# Mutating an antibody Fv against a Mesorhizobium DUF5071 protein

The target was a DUF5071 domain-containing protein from Mesorhizobium, possibly a single domain of it. Its largely helical site combined an acidic stretch with aromatic, aliphatic and basic side chains.

Target sequence: MIDLQSLLPRDKYDLDSIPLIVKAGYPAIAPILDELLDWTADGNWPVARPLADFFVTLGPPLIDPISQVLQGTDGTQKWHCINLIVQRLPTDILRGLEKDLRRLADYPSDDDRREEVDVEAREILLRLEPVQT

Starting Fv: VH: QVQLVESGGGLVKPGGSLRLSCAASGFTFSNGWMSWVRQAPGKGLEWVGRIKSKAFGGTTDYAAPVKGRFTFSRDDSKNTLYLQMSSLKTEDTALYYCTTRRVLGFWSYLKKEYWGQGTLVTVSS VL: DIQMTQSPSSLSASVGDRVTITCRASQSIYIRLNWYQQKPGKAPKFLIYAAWFLAGGVPSRFRGSGSGTDFTLTISSLQPEDFATYYCQQYRYGQYTFGQGTKVEIK

This is the structural model for those sequences.
């Protein structure tokens, strides 16, 4: 039995939890991946940077958790999710997020516009467009 | 290669008007958000304002010292950014740069901003 | 309006030194902060975005850190080409305010 509850950061300053999360790795952390992703919601949190660095290495398992964040209502969290994680992902992973990114670019909420989430989403979509011959 | 070339600077008296141009090439100008940044001789950088691309409403934001006196516009068919200055003050004396806040599309992957070399505006009696 | 204050205004250093420049925002900007390098007579060069990430082509001796209101640019081993003035710039609230600059001079 994996003690997943003990791997979660206790607060935004719990940097000691990060090496344990990395050591456990994927797929062991899969049941708490959504909750771990929430700890990247605010760049002011000391745990956000090292968690984001770890998440960038995970590949396809991130698609559904990230999609859930991008469908949410928190523009600040979406901005951080895009800048800390999504913009650093390979193109093949980004295509799994294309629908969410297009919705944010084309139909942003007022909060998305204020936080420039629509701008960040559009920038990534332009990387996915085919090169014209 | 991306190139931004400012022109239209010169000597003007206080209260006067001047129009600056910034000719762009090497990227899809209509996707770019454009800014003007100025630097008085021997001083630091001062953001003047920004104009968004048409896709984001083409709206402008200005720094407080120039609001109401400066107007940005863009002509995407000519790949040109404009700065219309009026009611000029001696405090407006500076080298004026145009710059991309973002160069969307192919260049966005490179995470670069591009700057012109500037055009000098001197406001003096 | 968000005010950006850099410290120090100038410093003297030798090649090989570790150089640290700070930038303080008058209110939280999360990590929405850029760093720029400017040499005399030249246009500014984009160094760092989102407080932490290197712009394209920037050497790894440059590092950005900090969040909220307090930010740091570090040059781990100063090179001859790094003598310049450095500016931070915030981009949170639709105003793209620069700090006043930090001049790094040869000792």
């Amino acid at each position: 039995m994996i003690d997943l509850q003990s791997l979660l950061p206790r607060d935004k300053y719990d940097l000691d939890s990060i090496p344990l999360i990395v050591k456990a790795g994927y797929p062991a952390i899969a049941p708490i991946l959504d909750e771990l992703l929430d700890w990247t919601a605010d760049g002011n949190w000391p745990v956000a940077r090292p968690l984001a660095d770890f998440f960038v290495t995970l590949g396809p398992p991130l698609i559904d958790p990230i999609s859930q964040v991008l469908q949410g209502t928190d523009g600040t969290q979406k901005w951080h999710c895009i800048n800390l994680i999504v913009q650093r992902l390979p193109t093949d992973i980004l295509r799994g997020l294309e629908k969410d990114l297009r919705r944010l670019a084309d139909y942003p909420s007022d909060d998305d516009r204020r936080e420039e989430v629509d701008v960040e989403a559009r920038e990534i979509l332009l990387r996915l467009e085919p090169v014209q011959t | 290669q991306v190139q931004l070339v400012e022109s239209g600077g010169g000597l003007v008296k206080p209260g006067g008007s001047l129009r600056l141009s910034c000719a762009a090439s090497g990227f899809t100008f209509s996707n770019g958000w454009m800014s003007w940044v100025r630097q008085a001789p021997g001083k630091g950088l001062e953001w003047v304002g920004r104009i968004k691309s048409k896709a984001f409403g083409g709206t402008t934001d200005y720094a407080a010292p120039v609001k109401g006196r400066f107007t940005f516009s863009r002509d995407d068919s000519k790949n040109t950014l404009y700065l219309q200055m009026s009611s000029l003050k001696t405090e407006d004396t500076a080298l004026y740069y145009c710059t991309t806040r973002r160069v969307l599309g192919f260049w966005s992957y490179l995470k670069k901003e591009y700057w012109g070399q500037g055009t000098l505006v001197t406001v003096s009696s | 309006d968000i005010q950006m204050t850099q410290s120090p205004s100038s410093l003297s250093a030798s090649v090989g030194d570790r150089v640290t420049i700070t930038c303080r925002a008058s209110q939280s900007i999360y990590i929405r902060l850029n760093w720029y390098q400017q040499k005399p007579g030249k246009a500014p060069k984009f160094l760092i975005y989102a407080a932490w990430f290197l712009a394209g082509g920037v050497p790894s001796r440059f590092r950005g850190s900090g969040s909220g209101t307090d930010f740091t640019l570090t040059i781990s081993s100063l090179q001859p080409e790094d003598f310049a003035t450095y500016y931070c710039q915030q981009y949170r609230y639709g105003q793209y305010t620069f700090g006043q600059g930090t001049k790094v001079e040869i000792k």

All structures and binding outcomes here were predicted computationally, and none was measured experimentally. Binder residues are marked HC (heavy chain) or LC (light chain) and numbered sequentially along each chain.

## Step 1

HC W to L at position 33 and S to H at 108, with LC R to V at 32 and Y to Q at 49, greatly reduced predicted binding. LC R32 had packed against target W79 and held target E115 by a salt bridge and a backbone hydrogen bond, polar interactions that valine cannot supply. HC W33 had covered target E116 and V119. Either loss may have mattered, but the variant could not be placed reliably, and the starting design remained the running best.

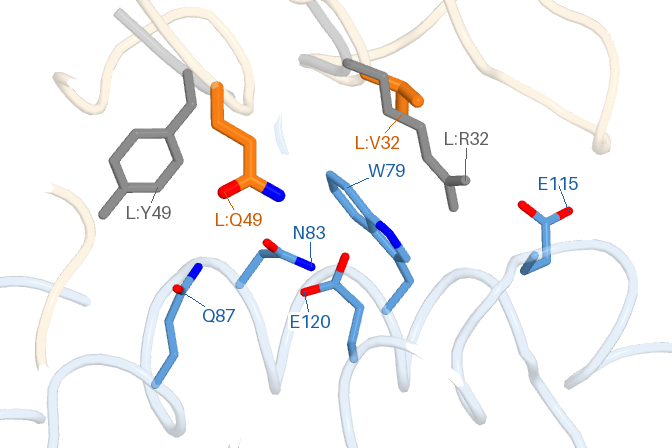
LC R to V at 32 and Y to Q at 49 near target W79, Q87 and E115, with old side chains gray, new ones orange and target residues blue. Each close-up shows one of several predicted models, with close polar atoms joined by dashes; the discussion ignores those that don't recur across predictions.

## Step 2

HC R to M at position 102 and G to T at 105, with LC R to L at 32 and Y to F at 91, were computed to be strongly unfavorable. No dependable binding mode emerged. HC R102 had paired with target E120 and E123, and LC R32 with target E115, so the neutral replacements probably weakened the charge match.

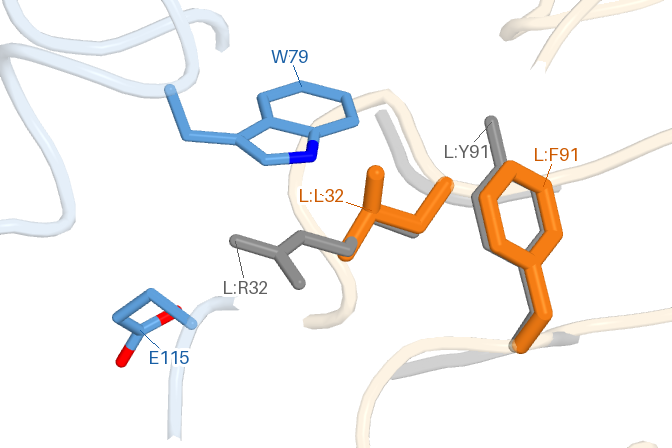
LC R to L at 32 and Y to F at 91, overlaid on the earlier pose beside target W79 and E115.

## Step 3

A variant with LC Y to T at position 30 and I to W at 31 underperformed badly in silico. Its placement was uncertain. LC Y30 had lain across target D42, N44, T76 and H80, and LC I31 against target G43, W79 and H80. Threonine may have been too short for that surface, or tryptophan too bulky.

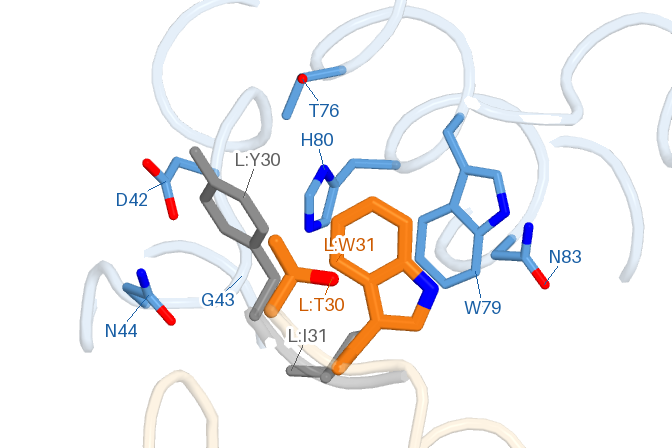
LC Y to T at 30 and I to W at 31, overlaid on the earlier pose near target N44, W79 and H80.

## Step 4

Predicted binding fell sharply with HC F to Y at position 56 and G to L at 105, plus LC S to V at 28 and R to A at 32. The complex was not modelled with confidence. The new LC side chains could reproduce neither the serine's hydrogen bond to target N44 nor the arginine's salt bridge to target E115, both plausible costs.

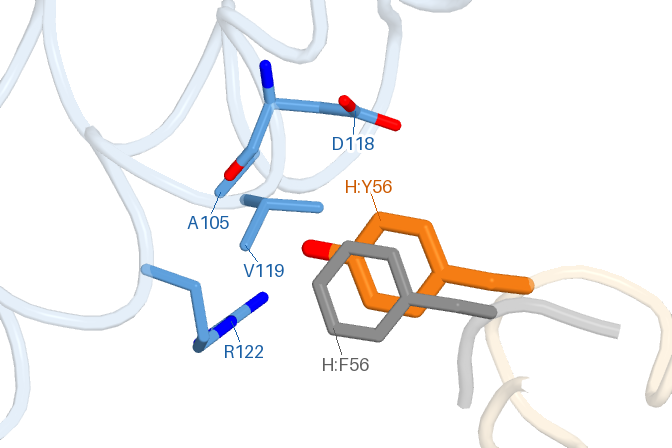
HC F to Y at 56 beside target D118, V119 and R122.

## Step 5

HC F to L at position 56 and R to K at 102, with LC Y to L at 49 and R to Q at 92, were computed to be highly unfavorable. Lysine conserved the charge at HC 102, whereas glutamine removed the one pairing LC R92 with target E115. Without a trustworthy pose, that explanation remained tentative.

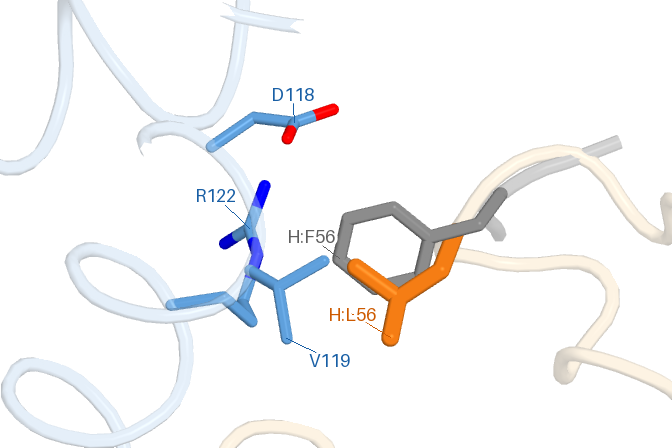
HC F to L at 56, overlaid on the earlier pose beside target D118, V119 and R122.

## Step 6

Pairing HC G to L at position 105 with LC R to L at 32 markedly reduced predicted binding. No clear orientation was found. HC G105 had only grazed target L126, making the arginine's hold on target W79 and E115 the more obvious loss, although replacing glycine could also have strained the loop.

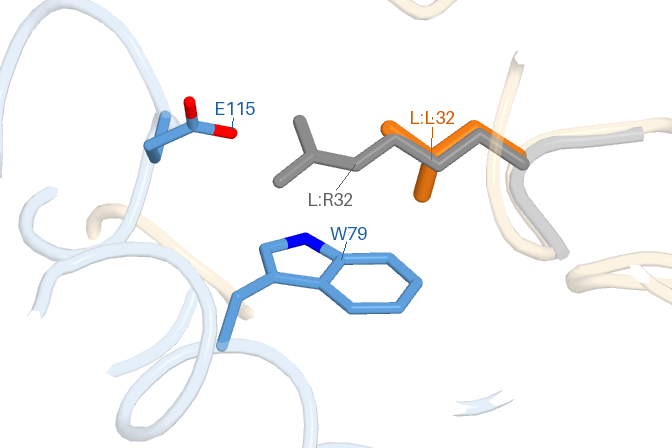
LC R to L at 32, overlaid on the earlier pose beside target W79 and E115.

## Step 7

With HC L to M at position 104 and LC Y to R at 30, the Fv greatly underperformed in silico. It had no reliable placement. Methionine resembled the leucine that had rested on target E123 and L126, so the likelier cost was losing the tyrosine ring from the patch around target H80.

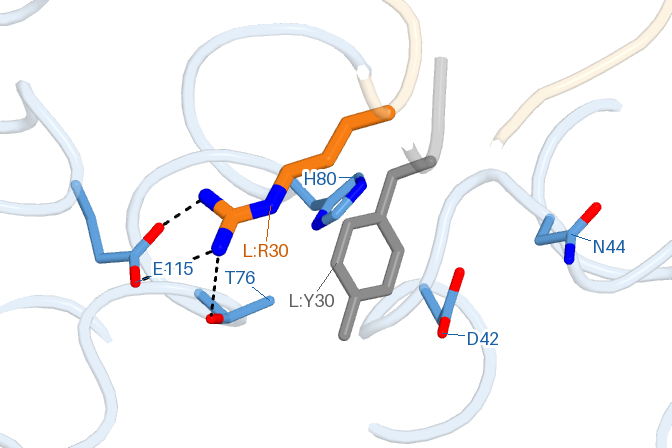
LC Y to R at 30 near target D42, N44, T76 and H80.

## Step 8

HC R to S at position 102, with LC I to W at 31, R to T at 32 and Y to K at 49, left predicted binding much reduced. The new contacts could not be established, but removing arginines that faced target E115, E120 and E123 probably contributed. The starting design was still the running best.

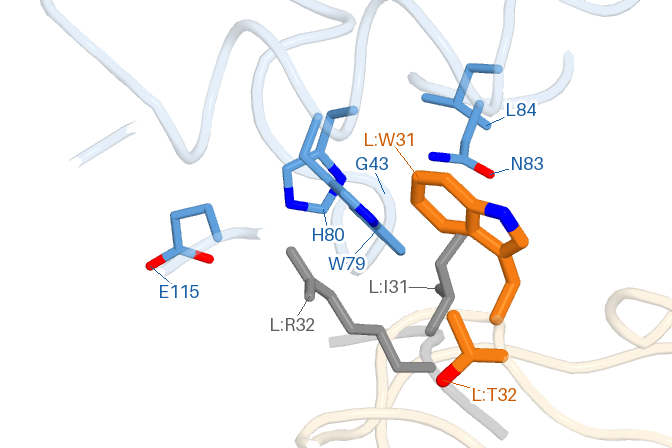
LC I to W at 31 and R to T at 32 near target G43, W79, H80 and E115.

## Step 9

HC L to G at position 104 and W to P at 107 greatly improved predicted binding. The leucine had packed on target E123 and L126, whereas glycine merely brushed target L126, R127 and V131. HC 107 made no persistent contact before or after. These contacts did not explain the gain, which may have reflected a reshaped CDR-H3 backbone. Both mutations were carried forward.

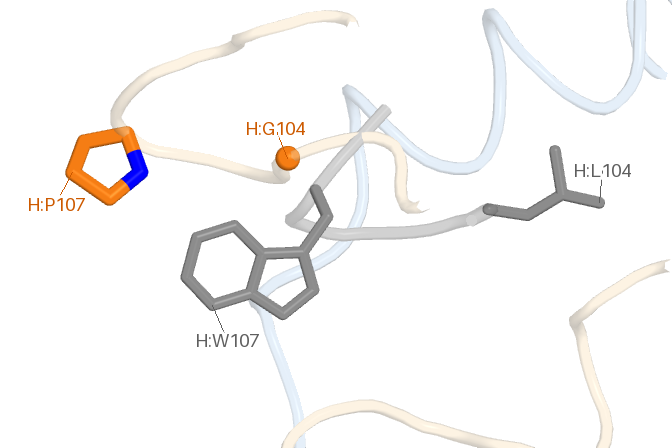
HC L to G at 104 and W to P at 107, with the old binder overlaid on the new pose and no target residue near enough to draw.

## Step 10

HC G to A at position 32, F to L at 56 and Y to G at 109, with LC Y to F at 91, outperformed the running best in silico. LC F91 packed against target W79, which the more polar tyrosine had scarcely reached. HC L56 kept target D118 and V119 but lost R122, HC G109 gave up packing on target R127, and HC A32 made no lasting contact.

Elsewhere, salt bridges formed from HC R101 to target E123 and from HC K111 to target E120, and LC Y49 hydrogen-bonded to target N83. No single mutation could be credited, and all were retained.

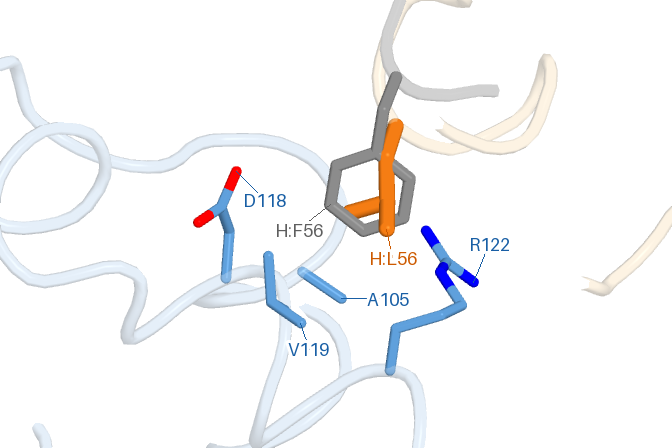
HC F to L at 56 beside target D118, V119 and R122.

## Step 11

HC F to S at position 106 with LC W to E at 52 was computed to be strongly unfavorable. LC E52 gained a salt bridge to target R49, and HC S106 a backbone hydrogen bond to target R127. However, the tryptophan's packing on target G43 and L84 disappeared, as did that of LC F53 on target L84. The polar gains apparently could not make up for the lost aromatic side chains, and the pair was discarded.

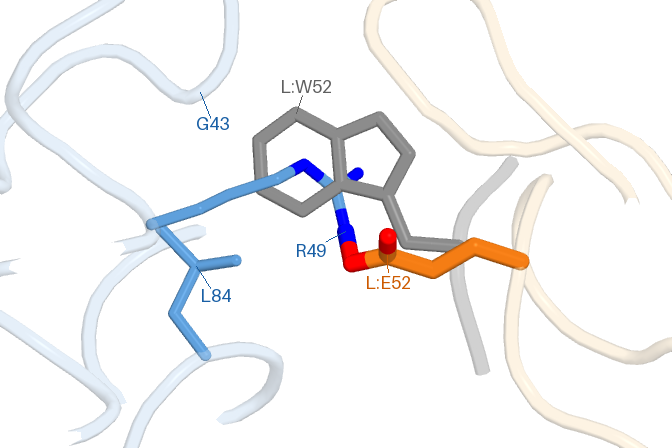
LC W to E at 52 beside target G43, R49 and L84.

## Step 12

Predicted binding improved with HC W to I at position 33 and S to E at 108. The smaller isoleucine preserved hydrophobic packing on target V119, while HC 108 exchanged a glancing contact with target R88 for one with target R127. HC R50 gained a salt bridge to target E116 as LC Y96 lost its hydrogen bond there, possibly a useful trade. This variant became the running best.

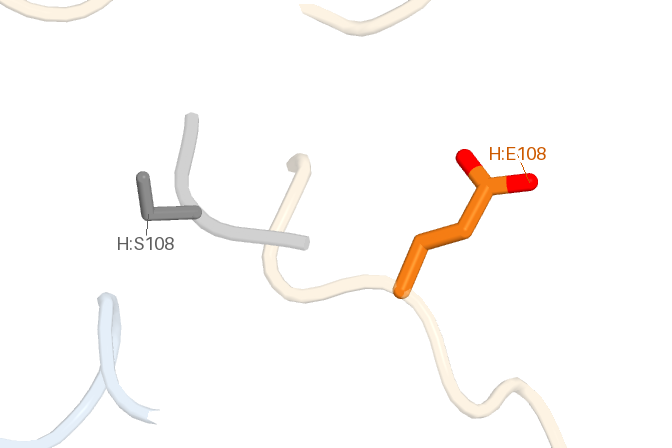
HC S to E at 108, with the old binder overlaid on the new pose and no target residue within drawing range.

## Step 13

LC S to Y at position 28 and R to W at 32 underperformed severely in silico. No credible pose was obtained. LC S28 had by then only skimmed target N44, but LC R32 still engaged target W79 and E115. Tryptophan offered packing surface without positive charge, and either new ring might have caused crowding.

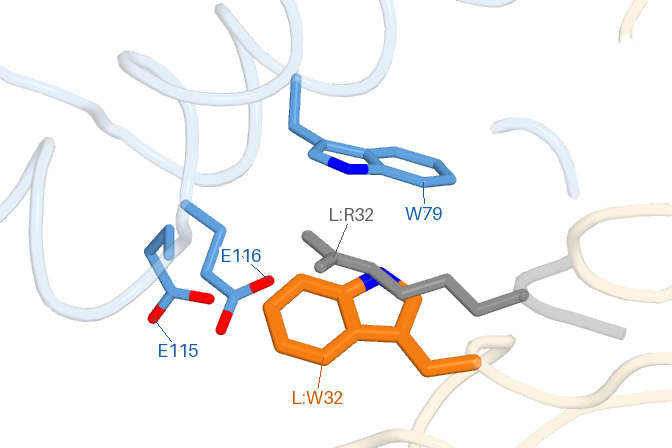
LC R to W at 32 beside target W79, E115 and E116.

## Step 14

HC I to V at position 33 and K to W at 111, with LC Y to N at 30 and R to F at 32, sharply reduced predicted binding. In a shifted pose, HC V33 still met target V119 and LC F32 still met target W79. However, LC 32 lost its bonds to target E115, and HC 111 its salt bridges to target E120 and E123. LC N30 replaced broad packing with a hydrogen bond to target H80. New salt bridges from HC K52 to target D118 and HC R102 to target E120 apparently did not compensate.

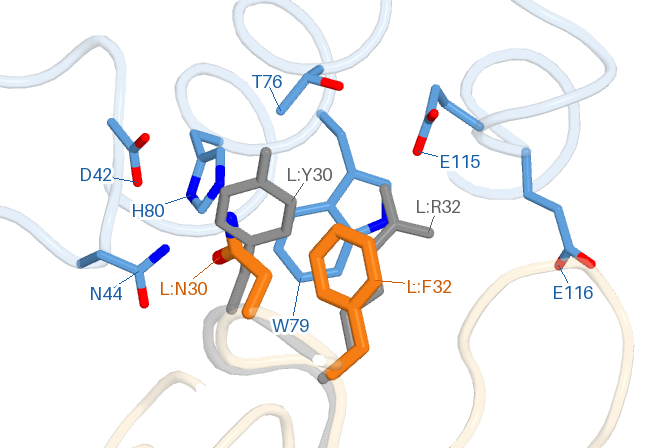
LC Y to N at 30 and R to F at 32 near target N44, W79, H80 and E115.

## Step 15

Predicted binding was essentially unchanged by HC G to Y at position 109 and LC W to F at 52. The restored tyrosine found no stable contact. LC F52 packed on target R49 but no longer on G43 or L84, and the backbone hydrogen bonds from LC 52 and LC G64 to target R49 were lost. Possibly offsetting this, LC R63 no longer lay near the like-charged target R49, HC K52 paired with target E116, and LC S28 and I31 regained target N44 and H80, respectively. The running best was kept.

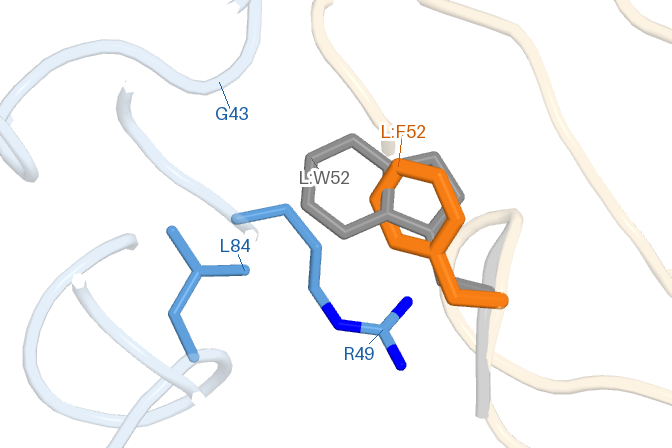
LC W to F at 52 beside target G43, R49 and L84.

## The final design and what the predictions favored

The best design came from step 12, included the mutations of steps 9 and 10, and far outperformed the start in silico.

Final Fv: VH: QVQLVESGGGLVKPGGSLRLSCAASGFTFSNAIMSWVRQAPGKGLEWVGRIKSKALGGTTDYAAPVKGRFTFSRDDSKNTLYLQMSSLKTEDTALYYCTTRRVGGFPEGLKKEYWGQGTLVTVSS VL: DIQMTQSPSSLSASVGDRVTITCRASQSIYIRLNWYQQKPGKAPKFLIYAAWFLAGGVPSRFRGSGSGTDFTLTISSLQPEDFATYYCQQFRYGQYTFGQGTKVEIK

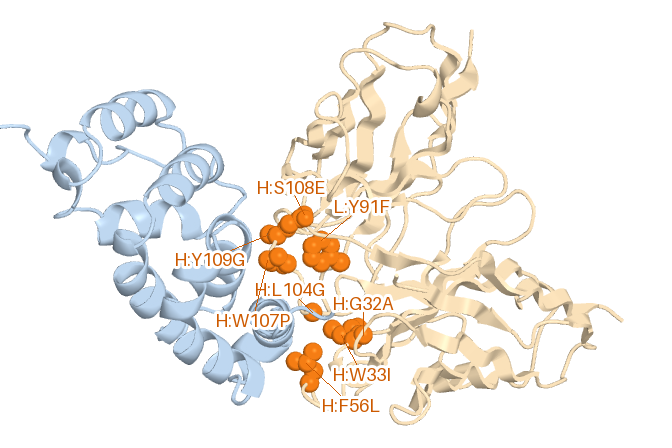
The final complex, with the target pale blue, the binder pale orange and side chains differing from the start as orange spheres.

The predictions favored positive side chains along the acidic stretch: LC R32 and R92 at target E115, HC R50 at target E116, HC R101 at target E123, and HC K111 at target E120 and E123. They also favored aromatic or hydrophobic packing, with LC Y30 around target H80, LC I31 and F91 on target W79, and tryptophan or perhaps phenylalanine at LC 52 against target R49. Aliphatic residues sufficed at HC 33 and 56 beside target V119. In CDR-H3, glycine at HC 104 and proline at HC 107 were favored as a pair.

The predictions argued against replacing LC R32 or Y30, since every such variant fared far worse, although each carried other mutations too. They likewise discouraged trading the aromatic packing at LC 52 for a salt bridge, a change also seen only in combination.